# Swapping side chains on a nanobody against a DUF7674 protein

The target is a DUF7674 domain-containing protein from Bacteroidota: MNDFEKLDIFISKIVKDKLYEMVPEYSYYENEETGIYFFMNEFTSALIDEIEQSQSNKFIDNSFEFINSLGESHNLEIVNIVKVGVLEILYTSEKLKREKIEELLSEKLKPIFRSFSKYYY

The starting nanobody, numbered straight along its chain, is: EVQLVESGGGLVQPGGSLRLSCAASGRNSRLNIVGWFRQAPGQEREFVALIVVRDGSTDYSDSAKGRFTISRDNAKNTVYLQMNSLKPEDTGVYFCAANLDSKVLTIYWGQGTQVTVSS

Modelled complex:
Amino acid sequence: MNDFEKLDIFISKIVKDKLYEMVPEYSYYENEETGIYFFMNEFTSALIDEIEQSQSNKFIDNSFEFINSLGESHNLEIVNIVKVGVLEILYTSEKLKREKIEELLSEKLKPIFRSFSKYYY
Amino acid sequence: EVQLVESGGGLVQPGGSLRLSCAASGRNSRLNIVGWFRQAPGQEREFVALIVVRDGSTDYSDSAKGRFTISRDNAKNTVYLQMNSLKPEDTGVYFCAANLDSKVLTIYWGQGTQVTVSS
């Protein structure tokens, strides 16, 4: 295990801990080797499924509160985790309307979300 | 406003021990997850140990296992790194990093404390 991977462990623990605190509706059995991006992708997939089935509920509301709280971080690795692990997946989902998702994002995350238009239709 | 302050560094002979402290100050500064990192001259900062304050669970780098112990004193809002059997390769600046028990996810870094192990 190299030094870079060991730094990721610290950040990963912090982000996962915050998700479980803020989104108690989300349940996921994690083994010790679940990487942060895979973990966040699974969370985002569950969120997409819930949005598709419902206009609004507590899981959706708490999920966006969590996502937006990550956007307030001054830590560039945390911002990248939300950008790649959450926002990119939300942007590219064929199940969602991008304009509706953008309305739920904080002012800090809106420009990051819009930036995916550079790479996707 | 919230600040992390490391202390306990110094000069020690090989085989010696040091205890580093990481204390948080400021309003609403309750520590949540705390890590220790170190940086030798010309090298990248490397992970040493972390502790999840609420349950006491820990994780250690391979180089720290068996020699270093991370612990907490919740009453003092402080985390410690007990370093035993110190070697010259442990020399470096030791930094603590932490998030707080708050909704806004910010990671704070201390300024570092120098540890020098030399004969």

All structures and binding effects here are predictions from computer-built complexes, not measurements.

1. Gly35→Val changes a CDR1 residue of the binder that only grazes the target's Phe10. After this swap, the binder is predicted to lose affinity relative to the starting design. Val35 does rest against Phe10, but the binder's Phe37 loses its own contact with that ring. The added side chain probably intrudes on an existing fit, and the starting sequence remains the working design.

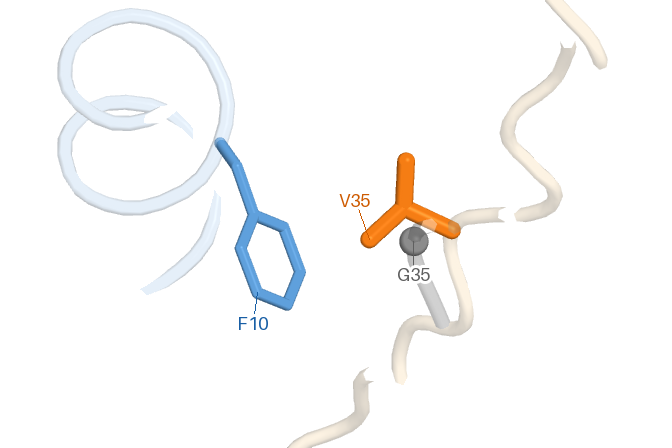
Gly35→Val beside the target's Phe10, with the old side chain in gray, the new one in orange and target residues in blue. The close-ups each come from a single predicted structure, whose polar contacts are dashed; the text goes by what most predictions agree on, which may be fewer bonds.

2. Gly35→Glu puts a negative charge at the same spot beside the target's Phe10. This binder should bind far less avidly than the working design. No reliable bound arrangement emerges, so there are no contacts to inspect. A long, charged side chain is plausibly a poor match for a cramped space next to a hydrophobic ring.

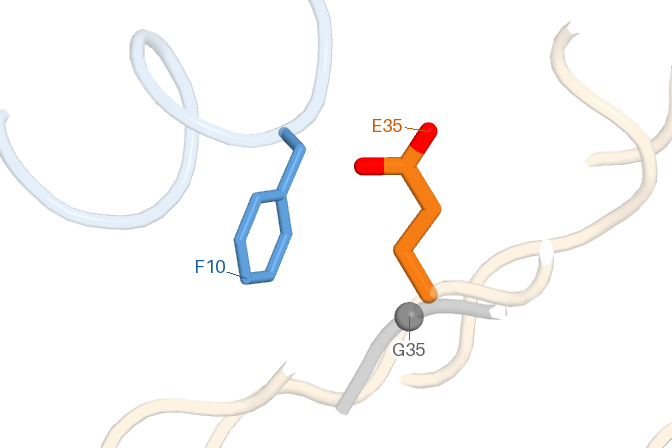
Gly35→Glu with the target's Phe10.

3. Gly35→Tyr offers the target's Phe10 an aromatic neighbor in place of glycine's glancing touch. The binder is expected to hold on much more loosely than the working design does, and again its placement is uncertain. Aromatic rings often pair well, but only if there is room for both, and here there seems not to be.

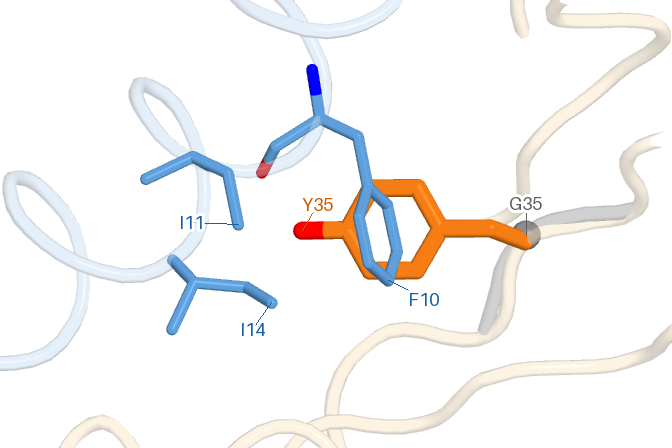
Gly35→Tyr laid onto the earlier design's pose, with the target's Phe10, Ile11 and Ile14.

4. Ser102→Glu alters a CDR3 residue that makes a backbone hydrogen bond to the target's Lys18. With glutamate introduced, the predicted complex is tighter, and this variant becomes the working design. The hydrogen bond survives, and the binder's Val104 now touches the target's Glu72. A negative charge near Lys18 may help, though no salt bridge appears.

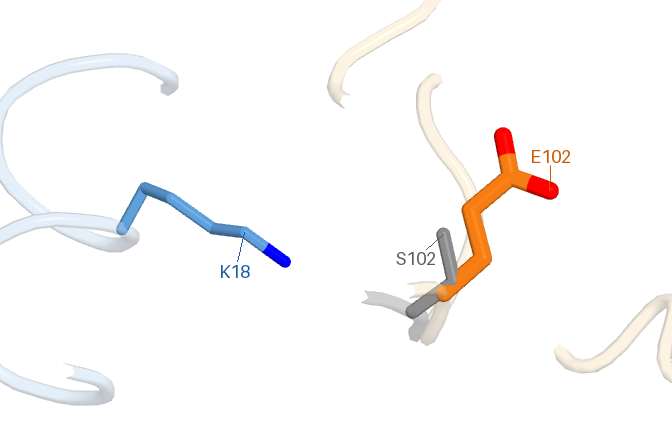
Ser102→Glu with the target's Lys18.

5. Arg54→His + Leu105→Ile changes two loops. In CDR2, Arg54 forms a salt bridge with the target's Asp17. In CDR3, Leu105 nestles among the target's Ile14, Lys18, Leu70 and Ile78, with a backbone hydrogen bond to Ser73. The pair is predicted to enhance affinity over the working design, and both swaps are carried forward. His54 lies against Asp17 and hydrogen-bonds to it, while Ile105 occupies much the same pocket and reaches the target's Val15. This variant alone cannot say which swap helps.

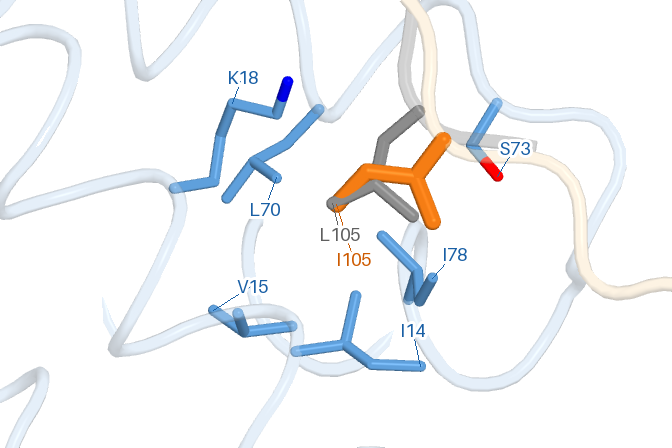
Leu105→Ile among the target's Ile14, Val15, Lys18, Leu70, Ser73 and Ile78.

6. Gly35→Asp + Asp101→Glu replaces the glycine beside the target's Phe10 and lengthens an acidic CDR3 residue near the target's equally negative Glu21. In the prediction, the pair severely compromises affinity, and the binder finds no dependable position on the target. Given the earlier swaps at 35, aspartate is the natural suspect, but Glu101 may contribute too.

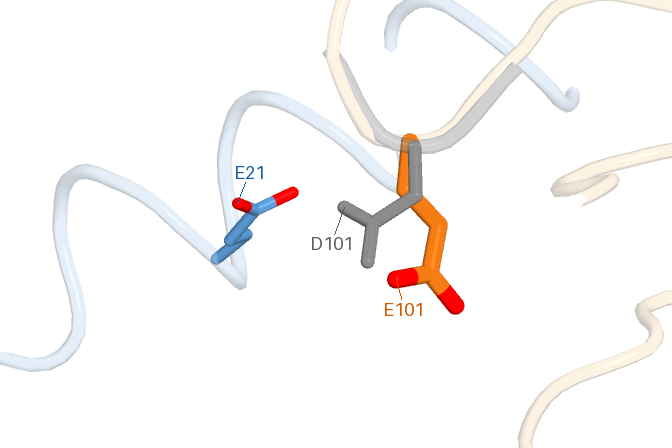
Asp101→Glu laid onto the earlier design's pose, with the target's Glu21.

7. Asn32→Arg replaces a CDR1 residue that hydrogen-bonds to the target's Asp17. The binder is expected to show a loss in affinity relative to the working design. Arg32 forms salt bridges with the target's Asp17 and Glu21, but also approaches its positive Lys18. Meanwhile the binder's His54 fits less closely against Asp17, and its Lys103 loses a salt bridge to the target's Glu65. These costs apparently outweigh the new charge pairs.

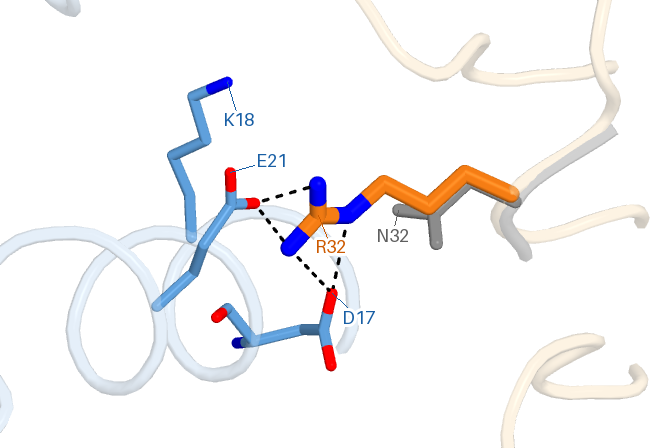
Asn32→Arg with the target's Asp17, Lys18 and Glu21.

8. Thr106→Glu changes a CDR3 residue that has no consistent partner on the target. This binder should bind more avidly than the working design, and it takes over that role. Glu106 lies along the target's Ser73 and His74, hydrogen-bonding to both the backbone and the side chain of His74. The binder's Val104 also meets Ser73. Glutamate seems to have the reach and the hydrogen-bond acceptors to engage this target loop.

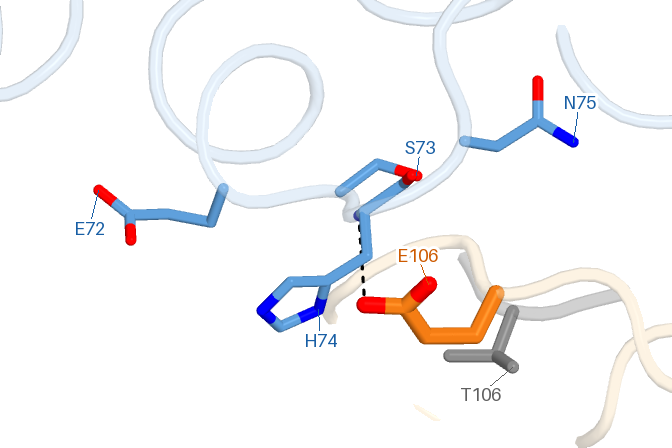
Thr106→Glu beside the target's Glu72, Ser73, His74 and Asn75.

9. Glu106→Ser puts a small polar residue in place of the glutamate that meets the target's Ser73 and His74. The modelled binder holds on more loosely than the working design does. Ser106 makes no lasting contact, and the binder's Val104 slips off Ser73. Like threonine, serine is probably too short to reach the loop.

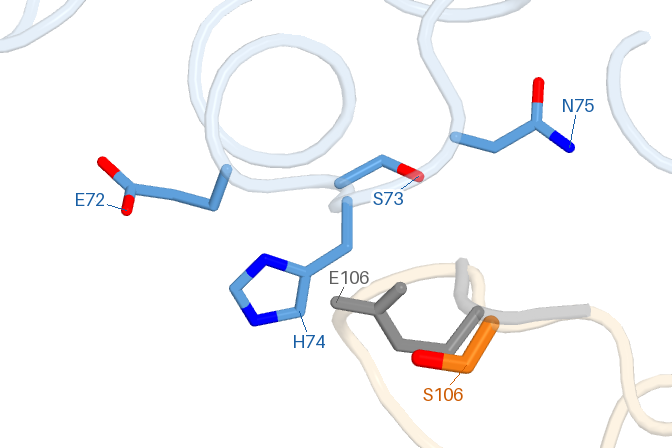
Glu106→Ser beside the target's Glu72, Ser73, His74 and Asn75.

10. Ile33→Val + Glu106→Leu trims a CDR1 residue that touches the target's Phe10, Lys13, Ile14 and Asp17, and replaces the glutamate bonded to its His74. With both introduced, the computed complex is far weaker than the working design's. Val33 no longer reaches Asp17, and Leu106 touches His74 without hydrogen-bonding to it. The binder's Ile105 also loses the target's Leu70. Either swap, or both, could account for the drop.

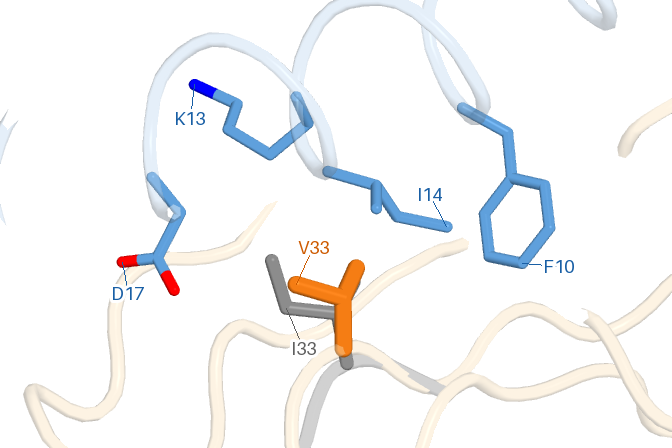
Ile33→Val with the target's Phe10, Lys13, Ile14 and Asp17.

11. Leu50→Ile + Val52→Thr changes two CDR2 residues that both lean on the target's Lys13, with Leu50 also touching Phe10. Compared with the working design, the pair is predicted to reduce affinity. Ile50 keeps both partners, while Thr52 only brushes Lys13. Several CDR3 contacts shift as well, which may mean the binder sits a little differently, but the two swaps cannot be separated here.

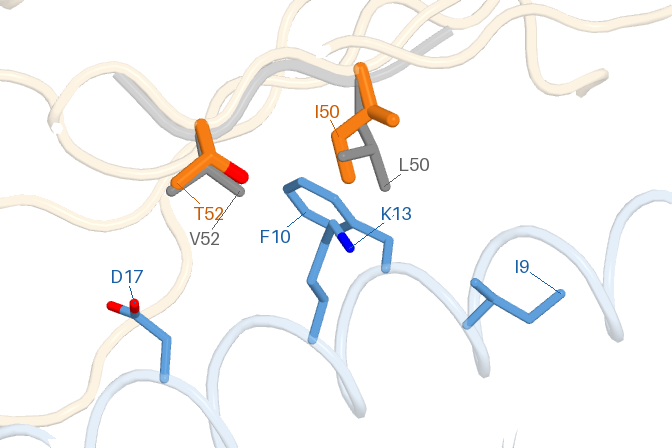
Leu50→Ile + Val52→Thr with the target's Ile9, Phe10, Lys13 and Asp17.

12. Val34→Ile + Ile105→Asn enlarges a CDR1 residue that skims the target's Phe10 and makes a polar residue of the isoleucine lodged among its Ile14, Val15, Lys18, Leu70 and Ile78. The pair sharply compromises predicted affinity. Ile34 remains peripheral, whereas Asn105 keeps only the target's Ser73, and the binder's Lys103 loses its salt bridge to the target's Glu65. Vacating the hydrophobic pocket is the likelier cause, although neither swap is tested alone.

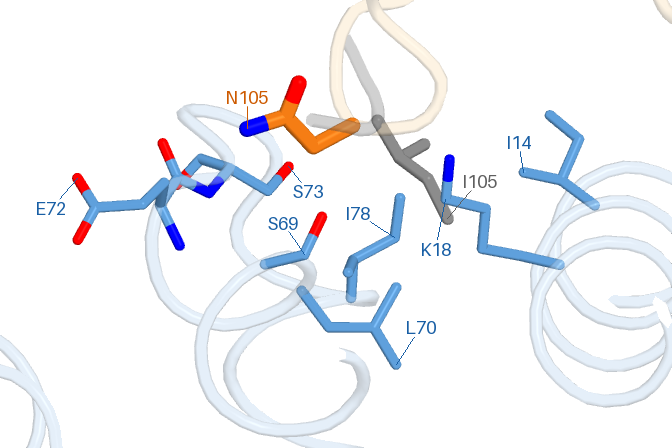
Ile105→Asn with the target's Ile14, Lys18, Ser69, Leu70, Glu72, Ser73 and Ile78.

13. Ile33→Leu moves a branch on the side chain that spans the target's Phe10, Lys13, Ile14 and Asp17. The binder is expected to show a large loss in affinity relative to the working design. Leu33 keeps the first three partners but misses Asp17, as valine did, and the binder's Asn32 and His54 both lose their hydrogen bonds to that aspartate. Isoleucine's particular shape seems to keep this whole cluster in register.

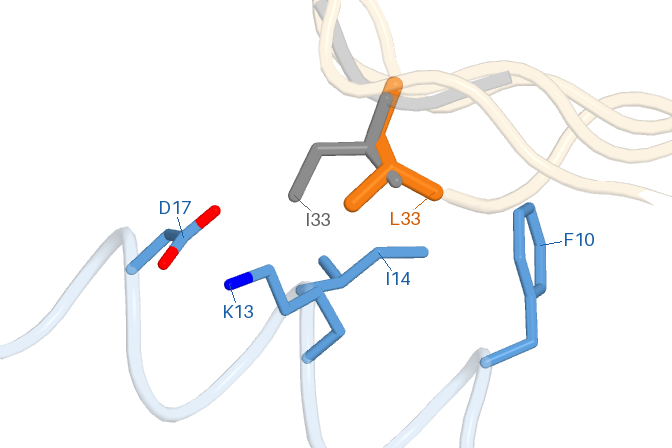
Ile33→Leu with the target's Phe10, Lys13, Ile14 and Asp17.

14. Val52→Phe + Glu106→Val enlarges a residue resting on the target's Lys13 and replaces the glutamate at its Ser73 and His74. This binder should bind far less avidly than the working design. Phe52 extends to the target's Asp17, which the binder's His54 no longer touches, and Val106 has no regular partner. Crowding at Asp17 and the lost His74 bonds may both contribute.

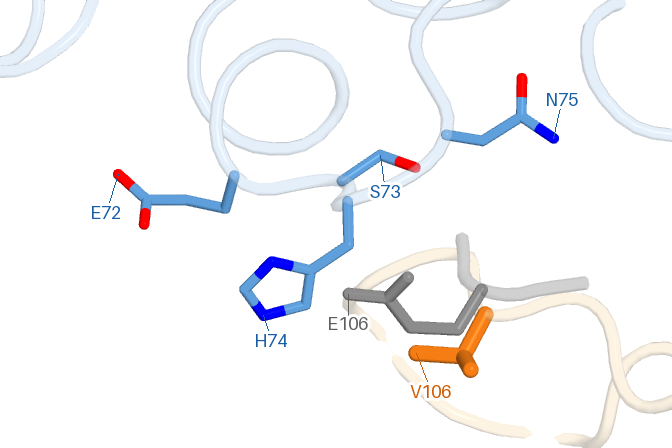
Glu106→Val beside the target's Glu72, Ser73, His74 and Asn75.

15. Gly35→Phe places a purely hydrophobic ring where the binder's glycine just meets the target's Phe10. The binder is predicted to hold on much more loosely than the working design does. Phe35 contacts Phe10, but the binder's Ile33 loses that ring and its Val52 loses the target's Lys13. As with valine, the new contact displaces an old one, suggesting that glycine's value is the space it leaves.

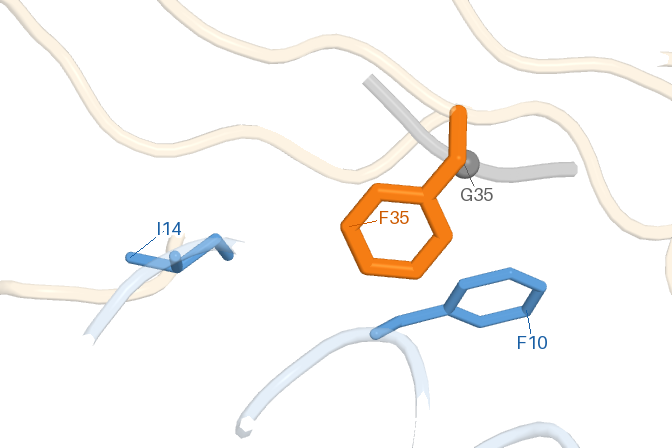
Gly35→Phe with the target's Phe10 and Ile14.

16. Asn32→Arg returns, now in a binder carrying Glu106, and again replaces the asparagine bonded to the target's Asp17. The modelled complex is weaker than the working design's. Arg32 once more pairs with the target's Asp17 and Glu21 while sitting near Lys18, and the binder's His54 and Lys103 again give up contacts. The repeat suggests that a compact, neutral residue suits this patch of mixed charges better.

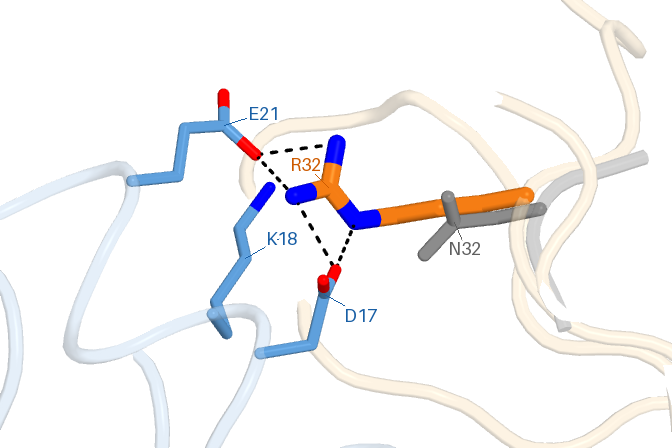
Asn32→Arg in the Glu106 binder, with the target's Asp17, Lys18 and Glu21.

17. Ile105→Leu restores the original residue in the pocket formed by the target's Ile14, Val15, Lys18, Leu70 and Ile78. The swap is predicted to roughly preserve affinity, and the working design keeps isoleucine. Leu105 has all the same partners, including the backbone hydrogen bond to the target's Ser73. The pocket appears to accept either shape, which points to His54 as the likelier source of the gain in variant 5.

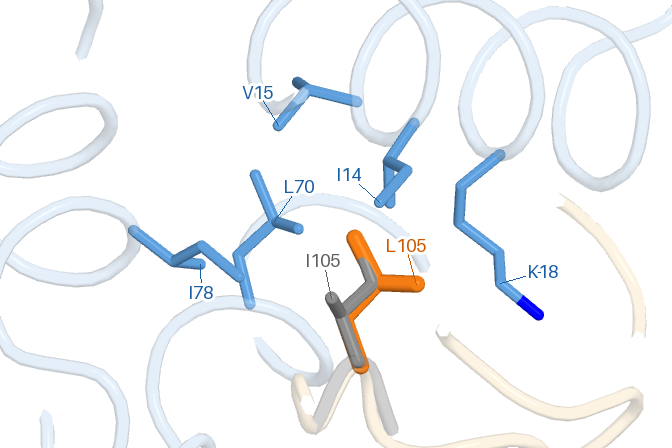
Ile105→Leu among the target's Ile14, Val15, Lys18, Leu70 and Ile78.

18. Glu106→Pro puts a rigid ring in place of the glutamate that engages the target's Ser73 and His74. The swap badly compromises computed affinity. Pro106 makes no persistent contact, and the binder's Ile105 and Lys103 lose the target's Val15 and Met22, respectively. Beyond giving up the His74 bonds, as serine does, proline may bend CDR3 away from its fit.

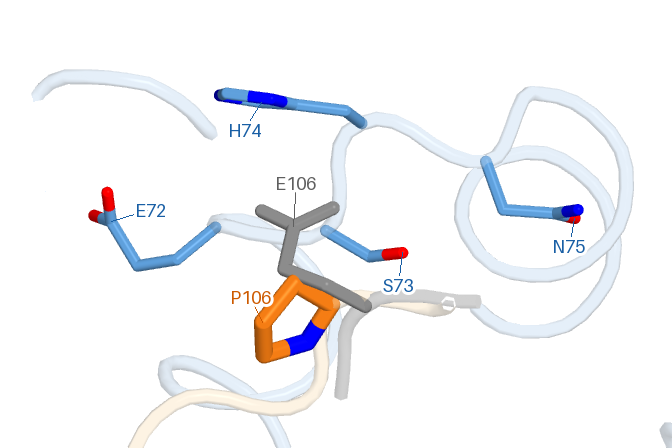
Glu106→Pro beside the target's Glu72, Ser73, His74 and Asn75.

19. Val52→Thr, this time alone, adds a hydroxyl in place of a methyl on the residue leaning against the target's Lys13. The binder is expected to show about the same affinity as the working design, which keeps valine. Thr52 lets go of Lys13 and only grazes the target's Asp17, so that lysine contact seems dispensable. The loss in variant 11 therefore probably comes from Leu50→Ile, or from the combination.

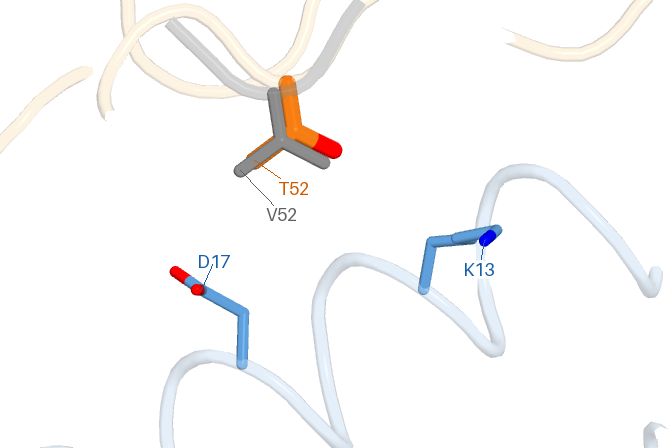
Val52→Thr with the target's Lys13 and Asp17.

The best design overall is variant 8, which carries Arg54→His + Ser102→Glu + Leu105→Ile + Thr106→Glu. It is predicted to bind far better than the starting nanobody, with a confidently modelled interface.

Its sequence is: EVQLVESGGGLVQPGGSLRLSCAASGRNSRLNIVGWFRQAPGQEREFVALIVVHDGSTDYSDSAKGRFTISRDNAKNTVYLQMNSLKPEDTGVYFCAANLDEKVIEIYWGQGTQVTVSS

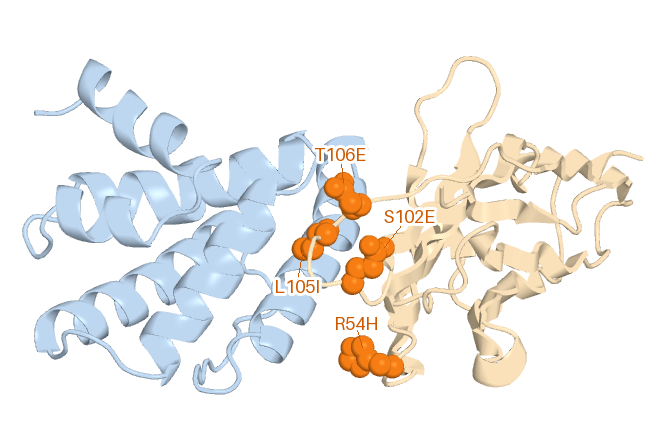
The whole final complex, with the target in pale blue, the binder in pale orange and the side chains that differ from the start as orange spheres.

For this target, the predictions favor a close hydrophobic fit around its Phe10 and Ile14. The binder supplies that with Ile33, Phe37, Leu50 and Ala97, while Gly35 leaves room. Position 33 appears to need isoleucine specifically, and leucine is the safer choice at 50. At binder position 105, either isoleucine or leucine fills the pocket lined by the target's Ile14, Val15, Leu70 and Ile78.

Around that core, the predictions favor well-placed polar groups. The binder's Asn32 and His54 hydrogen-bond to the target's Asp17, Glu102 sits by its Lys18, and Lys103 pairs with its Glu65. Glutamate at binder position 106 reaches the target's His74 with hydrogen bonds that none of the alternatives tried can supply. Position 52 accepts either valine or threonine.

The changes to avoid in the binder are added bulk or charge at 35, a reshaped side chain at 33, arginine at 32, a short residue or proline at 106, and probably a polar residue at 105. In these models, a new contact is seldom worth having if it dislodges the neighbors already holding the target.